User: What surface does this nanobody cover on its target, a bacterial DUF3224 domain-containing protein?

Target: MMTRKSAFKITHWEEQDNEQWAGGKLTRTLATKEFTGELEGTAALEAIMLRLPGDDGVMSYVGVERIQCAIDGREGTFILTHHAEARRDERQATWKILPGSGTGGLTGIHGSGSITPDHDFILTYAFDEQ

Starting nanobody: QVQLVESGGGLVQPGGSLRLSCAASGFDFESYMMNWYRQVPGQGLEWVTSISPNENASYADSVKGRFTVSRDNPKSTVSLQMNSLKPEDTGVYYCMAMEIESLKYYHWGQGTQVTVSS

A model of the two together, with the target as the first chain:
């Protein structure tokens, strides 16, 4: 597994379609990003965000992010799936490269992603042997 | 050296208004959802409002129509305009920043007291 670090910024954030009921609020969110550093590229994320009512505003989302990039001399796309949950005292996030989603020079990519406290994107990845 | 500093709290009569401000530093403000929470005496911590990096706001039912949240990304500030205040709005108001993608990183301010009393 190789580990690569990139700076990133959210270049657009849009909330579409809402459903609100006594048990919470669901929001479709579209976001785009730019990455610079060891991975250079862009991304588009589509997510469904949930906010529960209550004292600490529990939040969760699932999402699908398409990343188009150059990394380690290879160019292509892959999908990063997102699942995150947040409470005032607890938080979890899982970001996985969807196996089989790689295109072009990224065919066979698998692994995971994360964000550092300094707000850098970390991709840990390898390629399938064929 | 992340800081969130709230200001603008105070004592106000029922039906009055206050404007809270939160100045942020030490993090990438535009990657964070900004939030206001309140600690009401005898109750738990309650979510009041959130505002996304693109200024889309959400409100608790108890404050809709009376409170307005806004943010100034170039100045790294978030504000809460509170109108038609009620005794039930009394509490300590906290600014909170939540990193919007991993949801792993949170920053809390120290709070500012709001007292609504006749």
């Amino acid at each position: 597994m190789m580990t690569r670090k990139s700076a990133f910024k959210i270049t657009h954030w849009e909330e579409q379609d809402n459903e609100q009921w006594a048990g919470g609020k669901l929001t479709r969110t579209l976001a785009t990003k730019e990455f610079t550093g060891e991975l250079e590229g862009t991304a588009a994320l589509e997510a469904i965000m949930l906010r529960l009512p209550g004292d600490d505003g529990v939040m969760s989302y699932v999402g699908v992010e398409r990343i188009q990039c150059a990394i380690d001399g290879r160019e292509g796309t892959f999908i990063l799936t997102h699942h995150a949950e947040a409470r005032r005292d607890e938080r979890q996030a899982t970001w996985k490269i969807l196996p089989g989603s790689g295109t072009g020079g990224l065919t066979g990519i698998h692994g995971s992603g994360s964000i550092t406290p300094d707000h850098d994107f970390i991709l840990t990845y390898a390629f399938d042997e064929q | 050296q992340v800081q969130l500093v709230e200001s603008g709290g105070g004592l106000v009569q029922p039906g009055g208004s206050l404007r809270l401000s939160c100045a942020a530093s030490g993090f990438d403000f535009e990657s964070y959802m900004m939030n206001w929470y309140r600690q009401v005496p005898g109750q738990g911590l309650e979510w009041v409002t959130s505002i996304s990096p693109n200024e889309n706001a959400s409100y608790a039912d108890s404050v809709k129509g009376r409170f307005t949240v806004s943010r100034d990304n170039p100045k790294s500030t978030v504000s809460l305009q509170m109108n038609s205040l009620k005794p039930e709005d009394t509490g300590v108001y906290y600014c909170m920043a939540m990193e919007i993608e991993s949801l792993k990183y949170y920053h809390w301010g120290q709070g500012t007291q709001v007292t609504v009393s006749s």

Expert: It covers a face built mostly of strands, with adjoining loops, where hydrophobic side chains lie among charged ones. All structures and binding outcomes here are computed predictions, not measurements. Numbering runs sequentially along each chain, without an antibody scheme.

User: Is complex formation favoured or disfavoured by N35I?

Expert: Neither; predicted binding is about the same, so the starting design remains the parent sequence. In CDR1, asparagine only grazes the target's R51 and isoleucine finds no lasting partner, so little seems to be at stake.

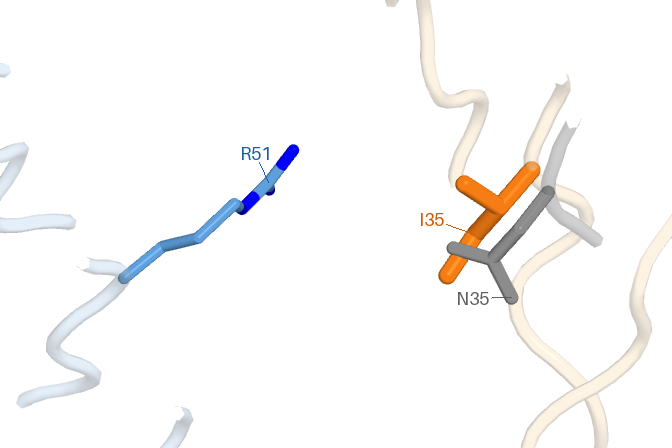
N35I beside target R51, with the old side chain gray, the new one orange and target residues blue. Dashes in these pictures mark polar contacts in a single prediction; the text goes by what most predictions agree on, which may be fewer bonds.

User: Might the variant with S31F and N56S bind more poorly?

Expert: No; predicted binding is similar, and the parent sequence stays. In CDR1, phenylalanine extends packing from target H119 to K9 and I10, while serine in CDR2 loosens contact with target E15. Other contacts with target W13 and I10 disappear, perhaps cancelling the gain.

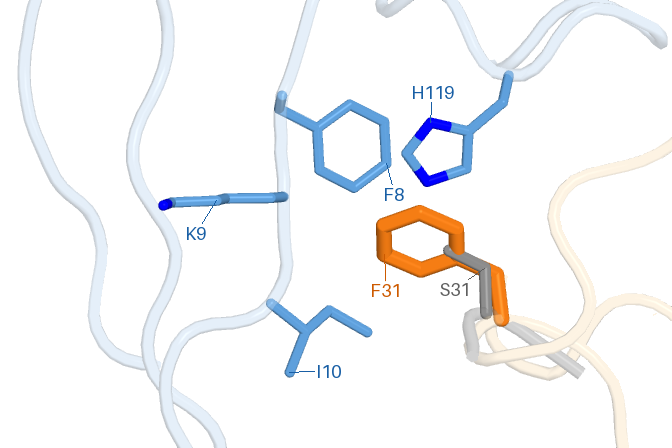
S31F with target F8, K9, I10 and H119.

User: I'm curious whether S58Y with L103A leaves the target bound more firmly.

Expert: No, less firmly in the prediction, and both are dropped. In the parent sequence, S58 in CDR2 hydrogen-bonds to target K25, and L103 in CDR3 rests against target Y61, A84 and A86. The variant cannot be placed reliably, and either mutation could be responsible.

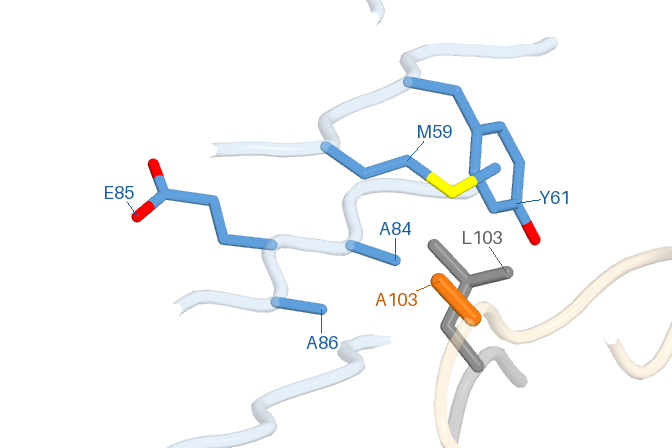
L103A with target M59, Y61, A84, E85 and A86.

User: True or false: P53M makes the nanobody a weaker binder.

Expert: False, it is predicted to be stronger, and P53M joins the parent sequence. Both residues lie against target W13, and a longer, flexible side chain in CDR2 may fit that ring better. The contacts alone don't explain the gain, since some with target I10, K33 and H119 vanish.

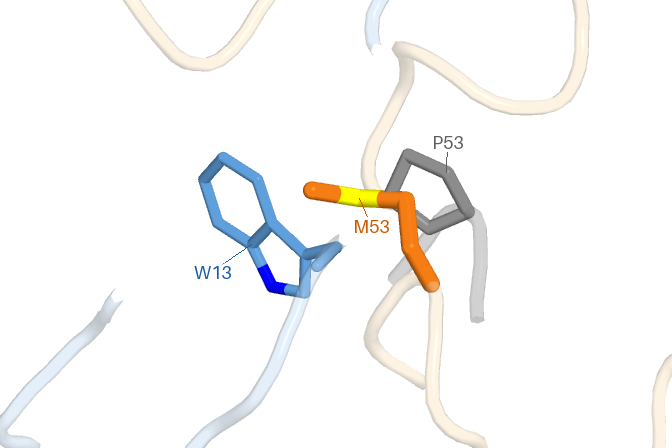
P53M beside target W13.

User: If E101W is made, does binding suffer?

Expert: Yes, predicted binding suffers greatly, so glutamate stays. This CDR3 residue forms a salt bridge with target K33, bonds through its backbone to target Y61 and touches target W95. Tryptophan yields no dependable pose, plausibly because it removes the charge and adds bulk.

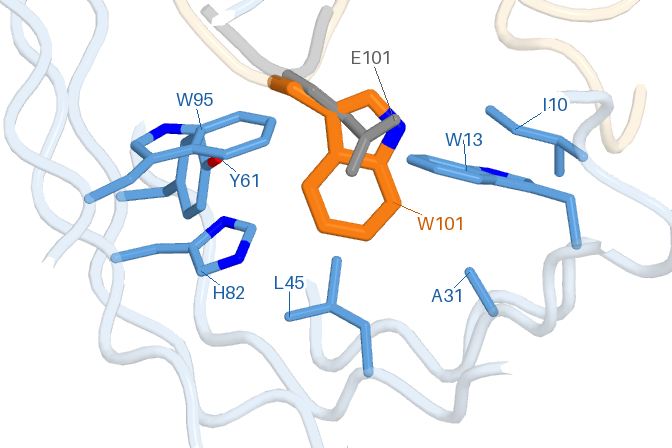
E101W laid onto the earlier pose, with target residues including W13, Y61, H82 and W95.

User: Does S50Q bring about stronger binding than the parent sequence has?

Expert: No, modelled binding weakens sharply, and serine stays. S50 in CDR2 bonds to target R51 in the starting design but has no stable contact in the current parent sequence. The variant's placement is uncertain, so crowding by glutamine is only a guess.

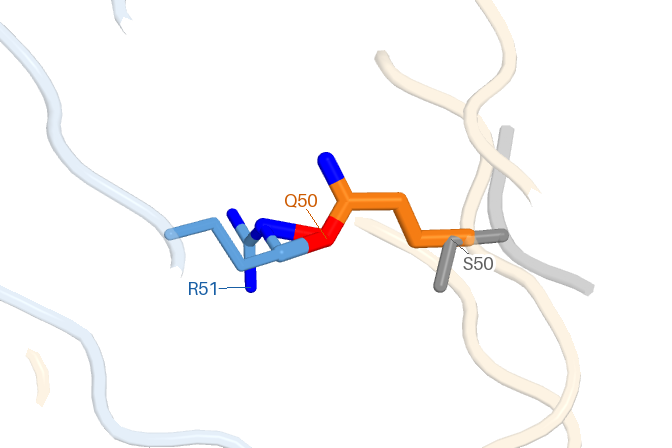
S50Q beside target R51.

User: Is complex formation favoured or disfavoured by N35S with L103N?

Expert: Strongly disfavoured in the prediction, so neither is kept. Binder N35 has no steady partner, whereas L103 nestles against target M59, A84, E85 and A86. No reliable pose emerges. A polar amide probably suits that largely nonpolar patch poorly, though the mutations aren't separated.

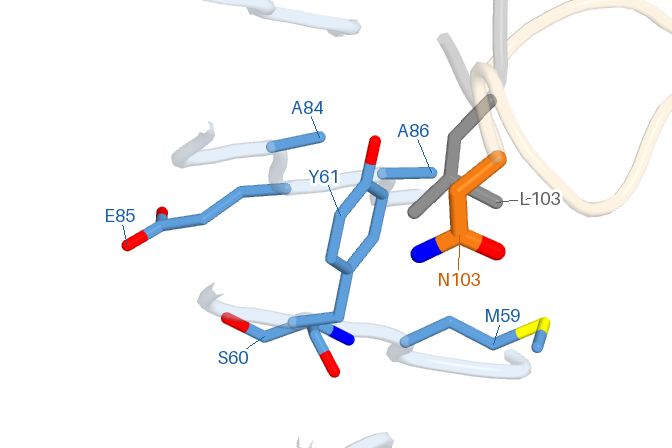
L103N laid onto the earlier pose, with target residues including M59, Y61, A84 and A86.

User: Might the variant with N56S and Y105P be expected to bind more poorly?

Expert: No; it is expected to bind far better, and both mutations carry forward. S56 hydrogen-bonds to target E15, which asparagine only brushes. In CDR3, proline gives up tyrosine's contacts with target I115, T116 and P117 and just reaches R91. Meanwhile, binder S31 and Y32 gain hydrogen bonds to target I10 and H119, respectively. Proline may stiffen the loop usefully, but neither mutation can take sole credit.

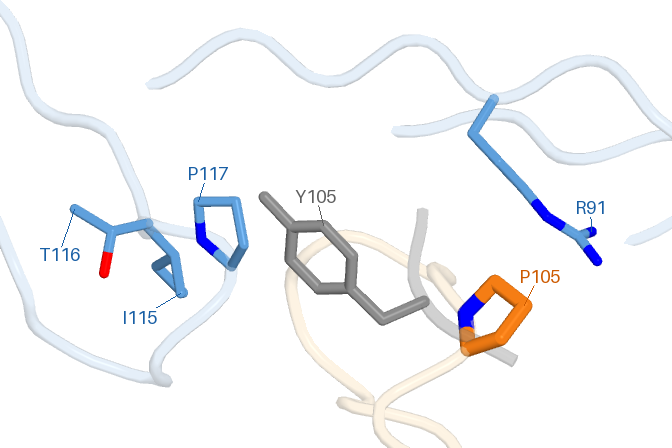
Y105P with target R91, I115, T116 and P117.

User: I wonder whether M53L leaves the target bound more firmly.

Expert: Yes, more firmly by prediction, and it enters the parent sequence. Leucine keeps the contact with target W13 and adds I10, suggesting that its branched shape suits this hydrophobic spot. Framework residues W47 and D61 also pick up target D56 and G54, respectively.

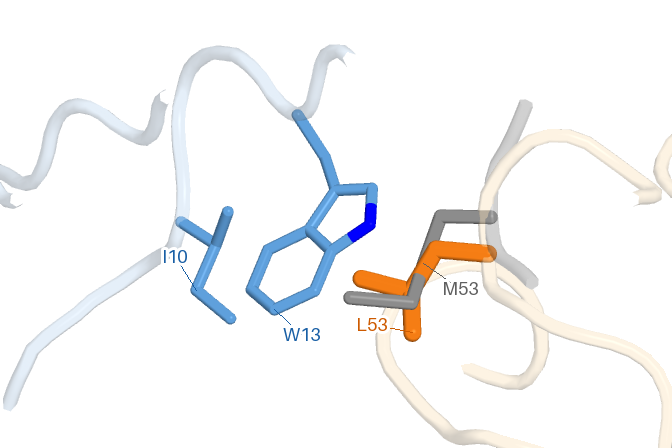
M53L with target I10 and W13.

User: True or false: Y106R weakens binding.

Expert: True, predicted binding is weaker, and tyrosine stays. Its ring in CDR3 lies against target P117 and D118. Arginine retains P117 and bonds to the backbone of target I115, but binder Y32 and E99 lose hydrogen bonds, which may outweigh that gain.

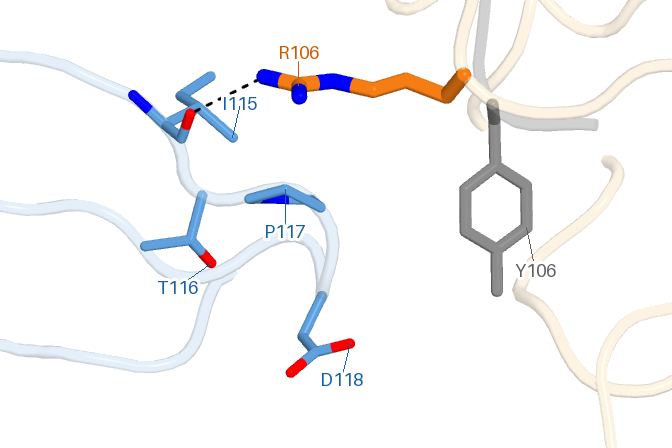
Y106R with target I115, T116, P117 and D118.

User: If Y106W is made instead, does binding suffer?

Expert: Yes, it is predicted to suffer, so the parent sequence stands. Tryptophan touches target P117 and bonds to its backbone but lets go of D118, and binder I100 loses target M49. An aromatic ring alone is apparently insufficient here.

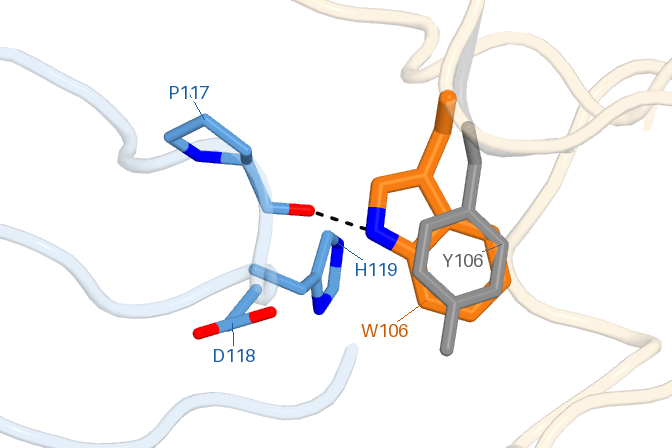
Y106W with target P117, D118 and H119.

User: Does E99L bring about stronger binding?

Expert: No, computed binding is much weaker, and glutamate stays. In CDR3, it contacts target I115, P117 and H119, hydrogen-bonding to the histidine. Leucine still touches the last two but cannot form that bond, and binder Y32 and I100 lose contacts too. The site seems to prefer a polar group.

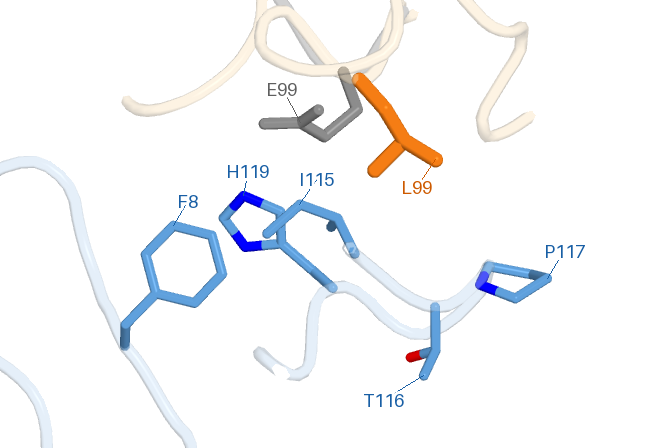
E99L with target F8, I115, T116, P117 and H119.

User: Is complex formation favoured or disfavoured by K104M?

Expert: Heavily disfavoured in the model, so lysine stays. This CDR3 residue only skims target R91 and P117, while methionine meets target M59, S60, Y61 and A86 in a different binding pose. A hydrophobic residue here may encourage a poorer arrangement.

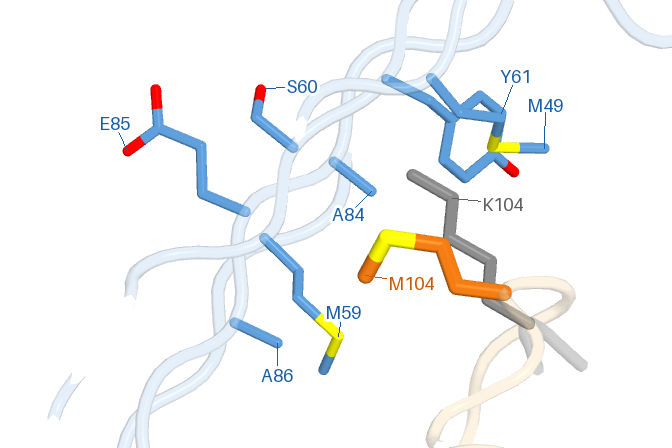
K104M with the old binder laid onto the new pose, near target M59, S60, Y61 and A86.

User: Might the N54D variant bind more poorly?

Expert: No; similar binding is expected, and it isn't adopted. Both CDR2 residues sit against target W13 and E15. Aspartate adds a hydrogen bond to the E15 backbone but brings like charges together, and these effects may cancel.

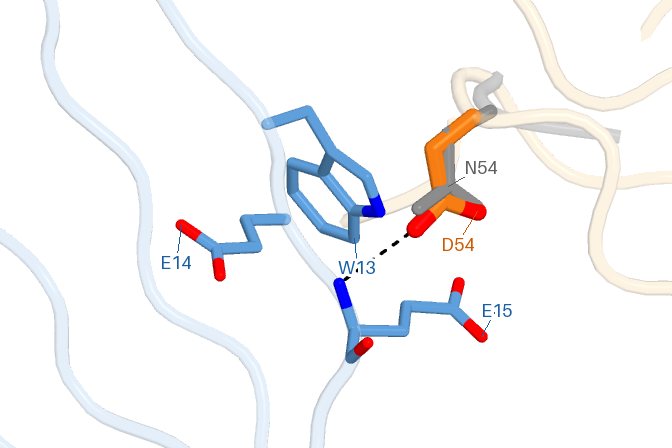
N54D with target W13, E14 and E15.

User: I'm curious whether N54G leaves the target held more firmly.

Expert: Yes, the predicted hold is firmer, and N54G joins the parent sequence. Glycine hardly reaches target W13 and E15, and binder E99 loses its bond to target H119, so contacts don't explain the gain. Glycine may let CDR2 turn with less strain.

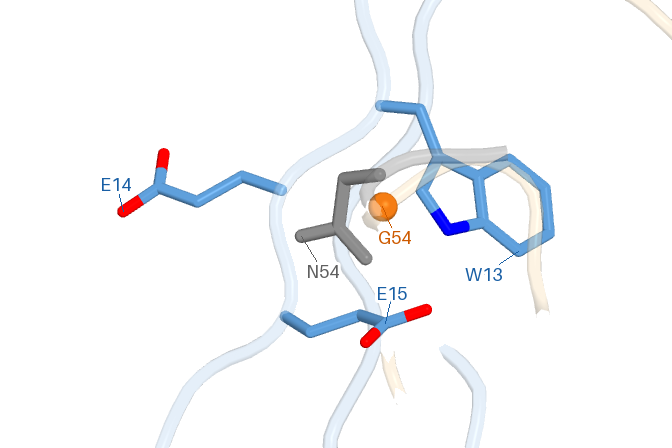
N54G with target W13, E14 and E15.

User: True or false: M96E makes a weaker binder.

Expert: False; predicted binding barely shifts, and methionine stays. At the base of CDR3 it only grazes target R91, and glutamate forms no lasting contact despite its complementary charge.

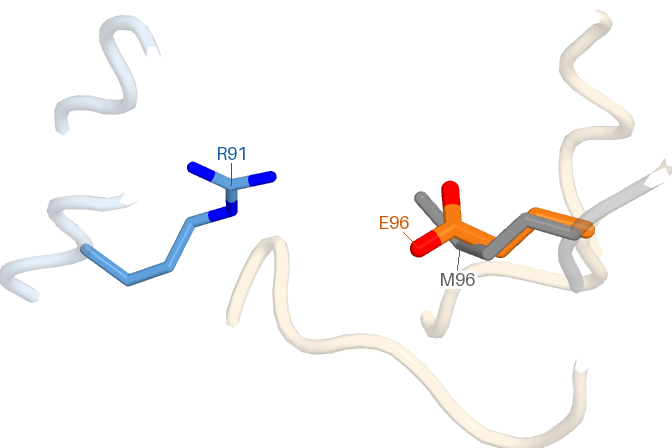
M96E beside target R91.

User: If L103F and P105M are made together, does binding suffer?

Expert: Yes, modelled binding suffers, and neither is kept. Phenylalanine adds target M49 and Y61 but loses leucine's backbone hydrogen bond to target R91. Methionine meets target T116 and P117 in place of R91. Framework contacts with target G54 and D56 also disappear, though which mutation causes this is unclear.

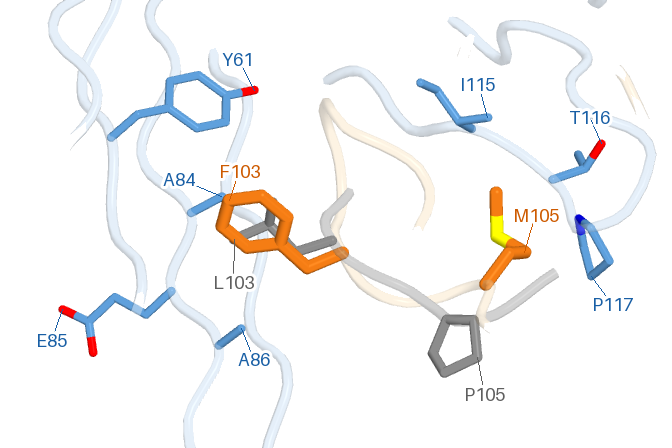
L103F and P105M with target residues including Y61, A84, A86, T116 and P117.

User: Does P105L bring about stronger binding?

Expert: No, predicted binding weakens greatly, so proline stays. Proline leans on target R91, whereas leucine has no steady partner, and the framework loses contacts with target G54, D55 and D56. This fits the idea that proline shapes CDR3 to seat the whole nanobody.

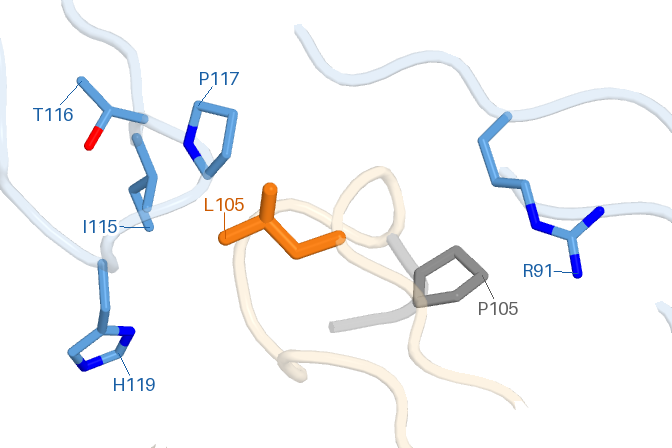
P105L with target R91, I115, T116, P117 and H119.

User: Which design comes out best overall?

Expert: The one carrying P53L, N54G, N56S and Y105P. It is predicted to bind far better than the start, with a confidently modelled interface.

Its sequence: QVQLVESGGGLVQPGGSLRLSCAASGFDFESYMMNWYRQVPGQGLEWVTSISLGESASYADSVKGRFTVSRDNPKSTVSLQMNSLKPEDTGVYYCMAMEIESLKPYHWGQGTQVTVSS

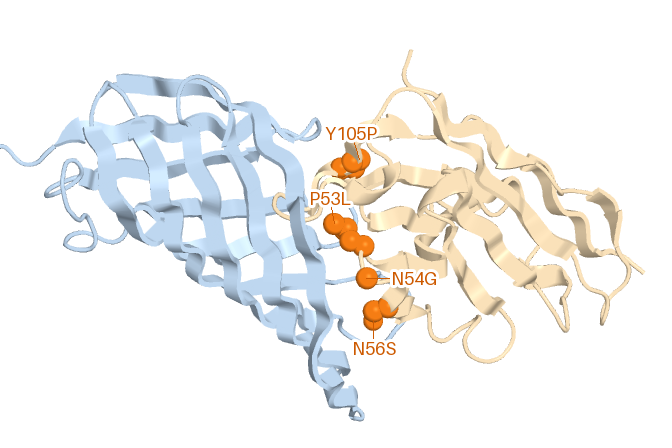
The final complex, with the target pale blue, the binder pale orange and side chains that differ from the start as orange spheres.

User: What does this target want from a binder?

Expert: The predictions favour an interface carried by CDR3: glutamate at 99 beside target H119, glutamate at 101 paired with target K33, leucine at 103 on the patch around target M59 and A86, lysine at 104, proline at 105, and tyrosine at 106 against target P117 and D118.

In CDR2, they favour leucine at 53 against target W13, glycine at 54 and a small serine at 50. Serine at 56 fits, though its own contribution is never isolated. Framework W47, D61 and S62 hold the target loop around D55.

They disfavour hydrophobic replacements for the charged binder residues 99, 101 and 104, leucine at 105, and arginine or tryptophan at 106. New local contacts often fail to help when contacts elsewhere are lost.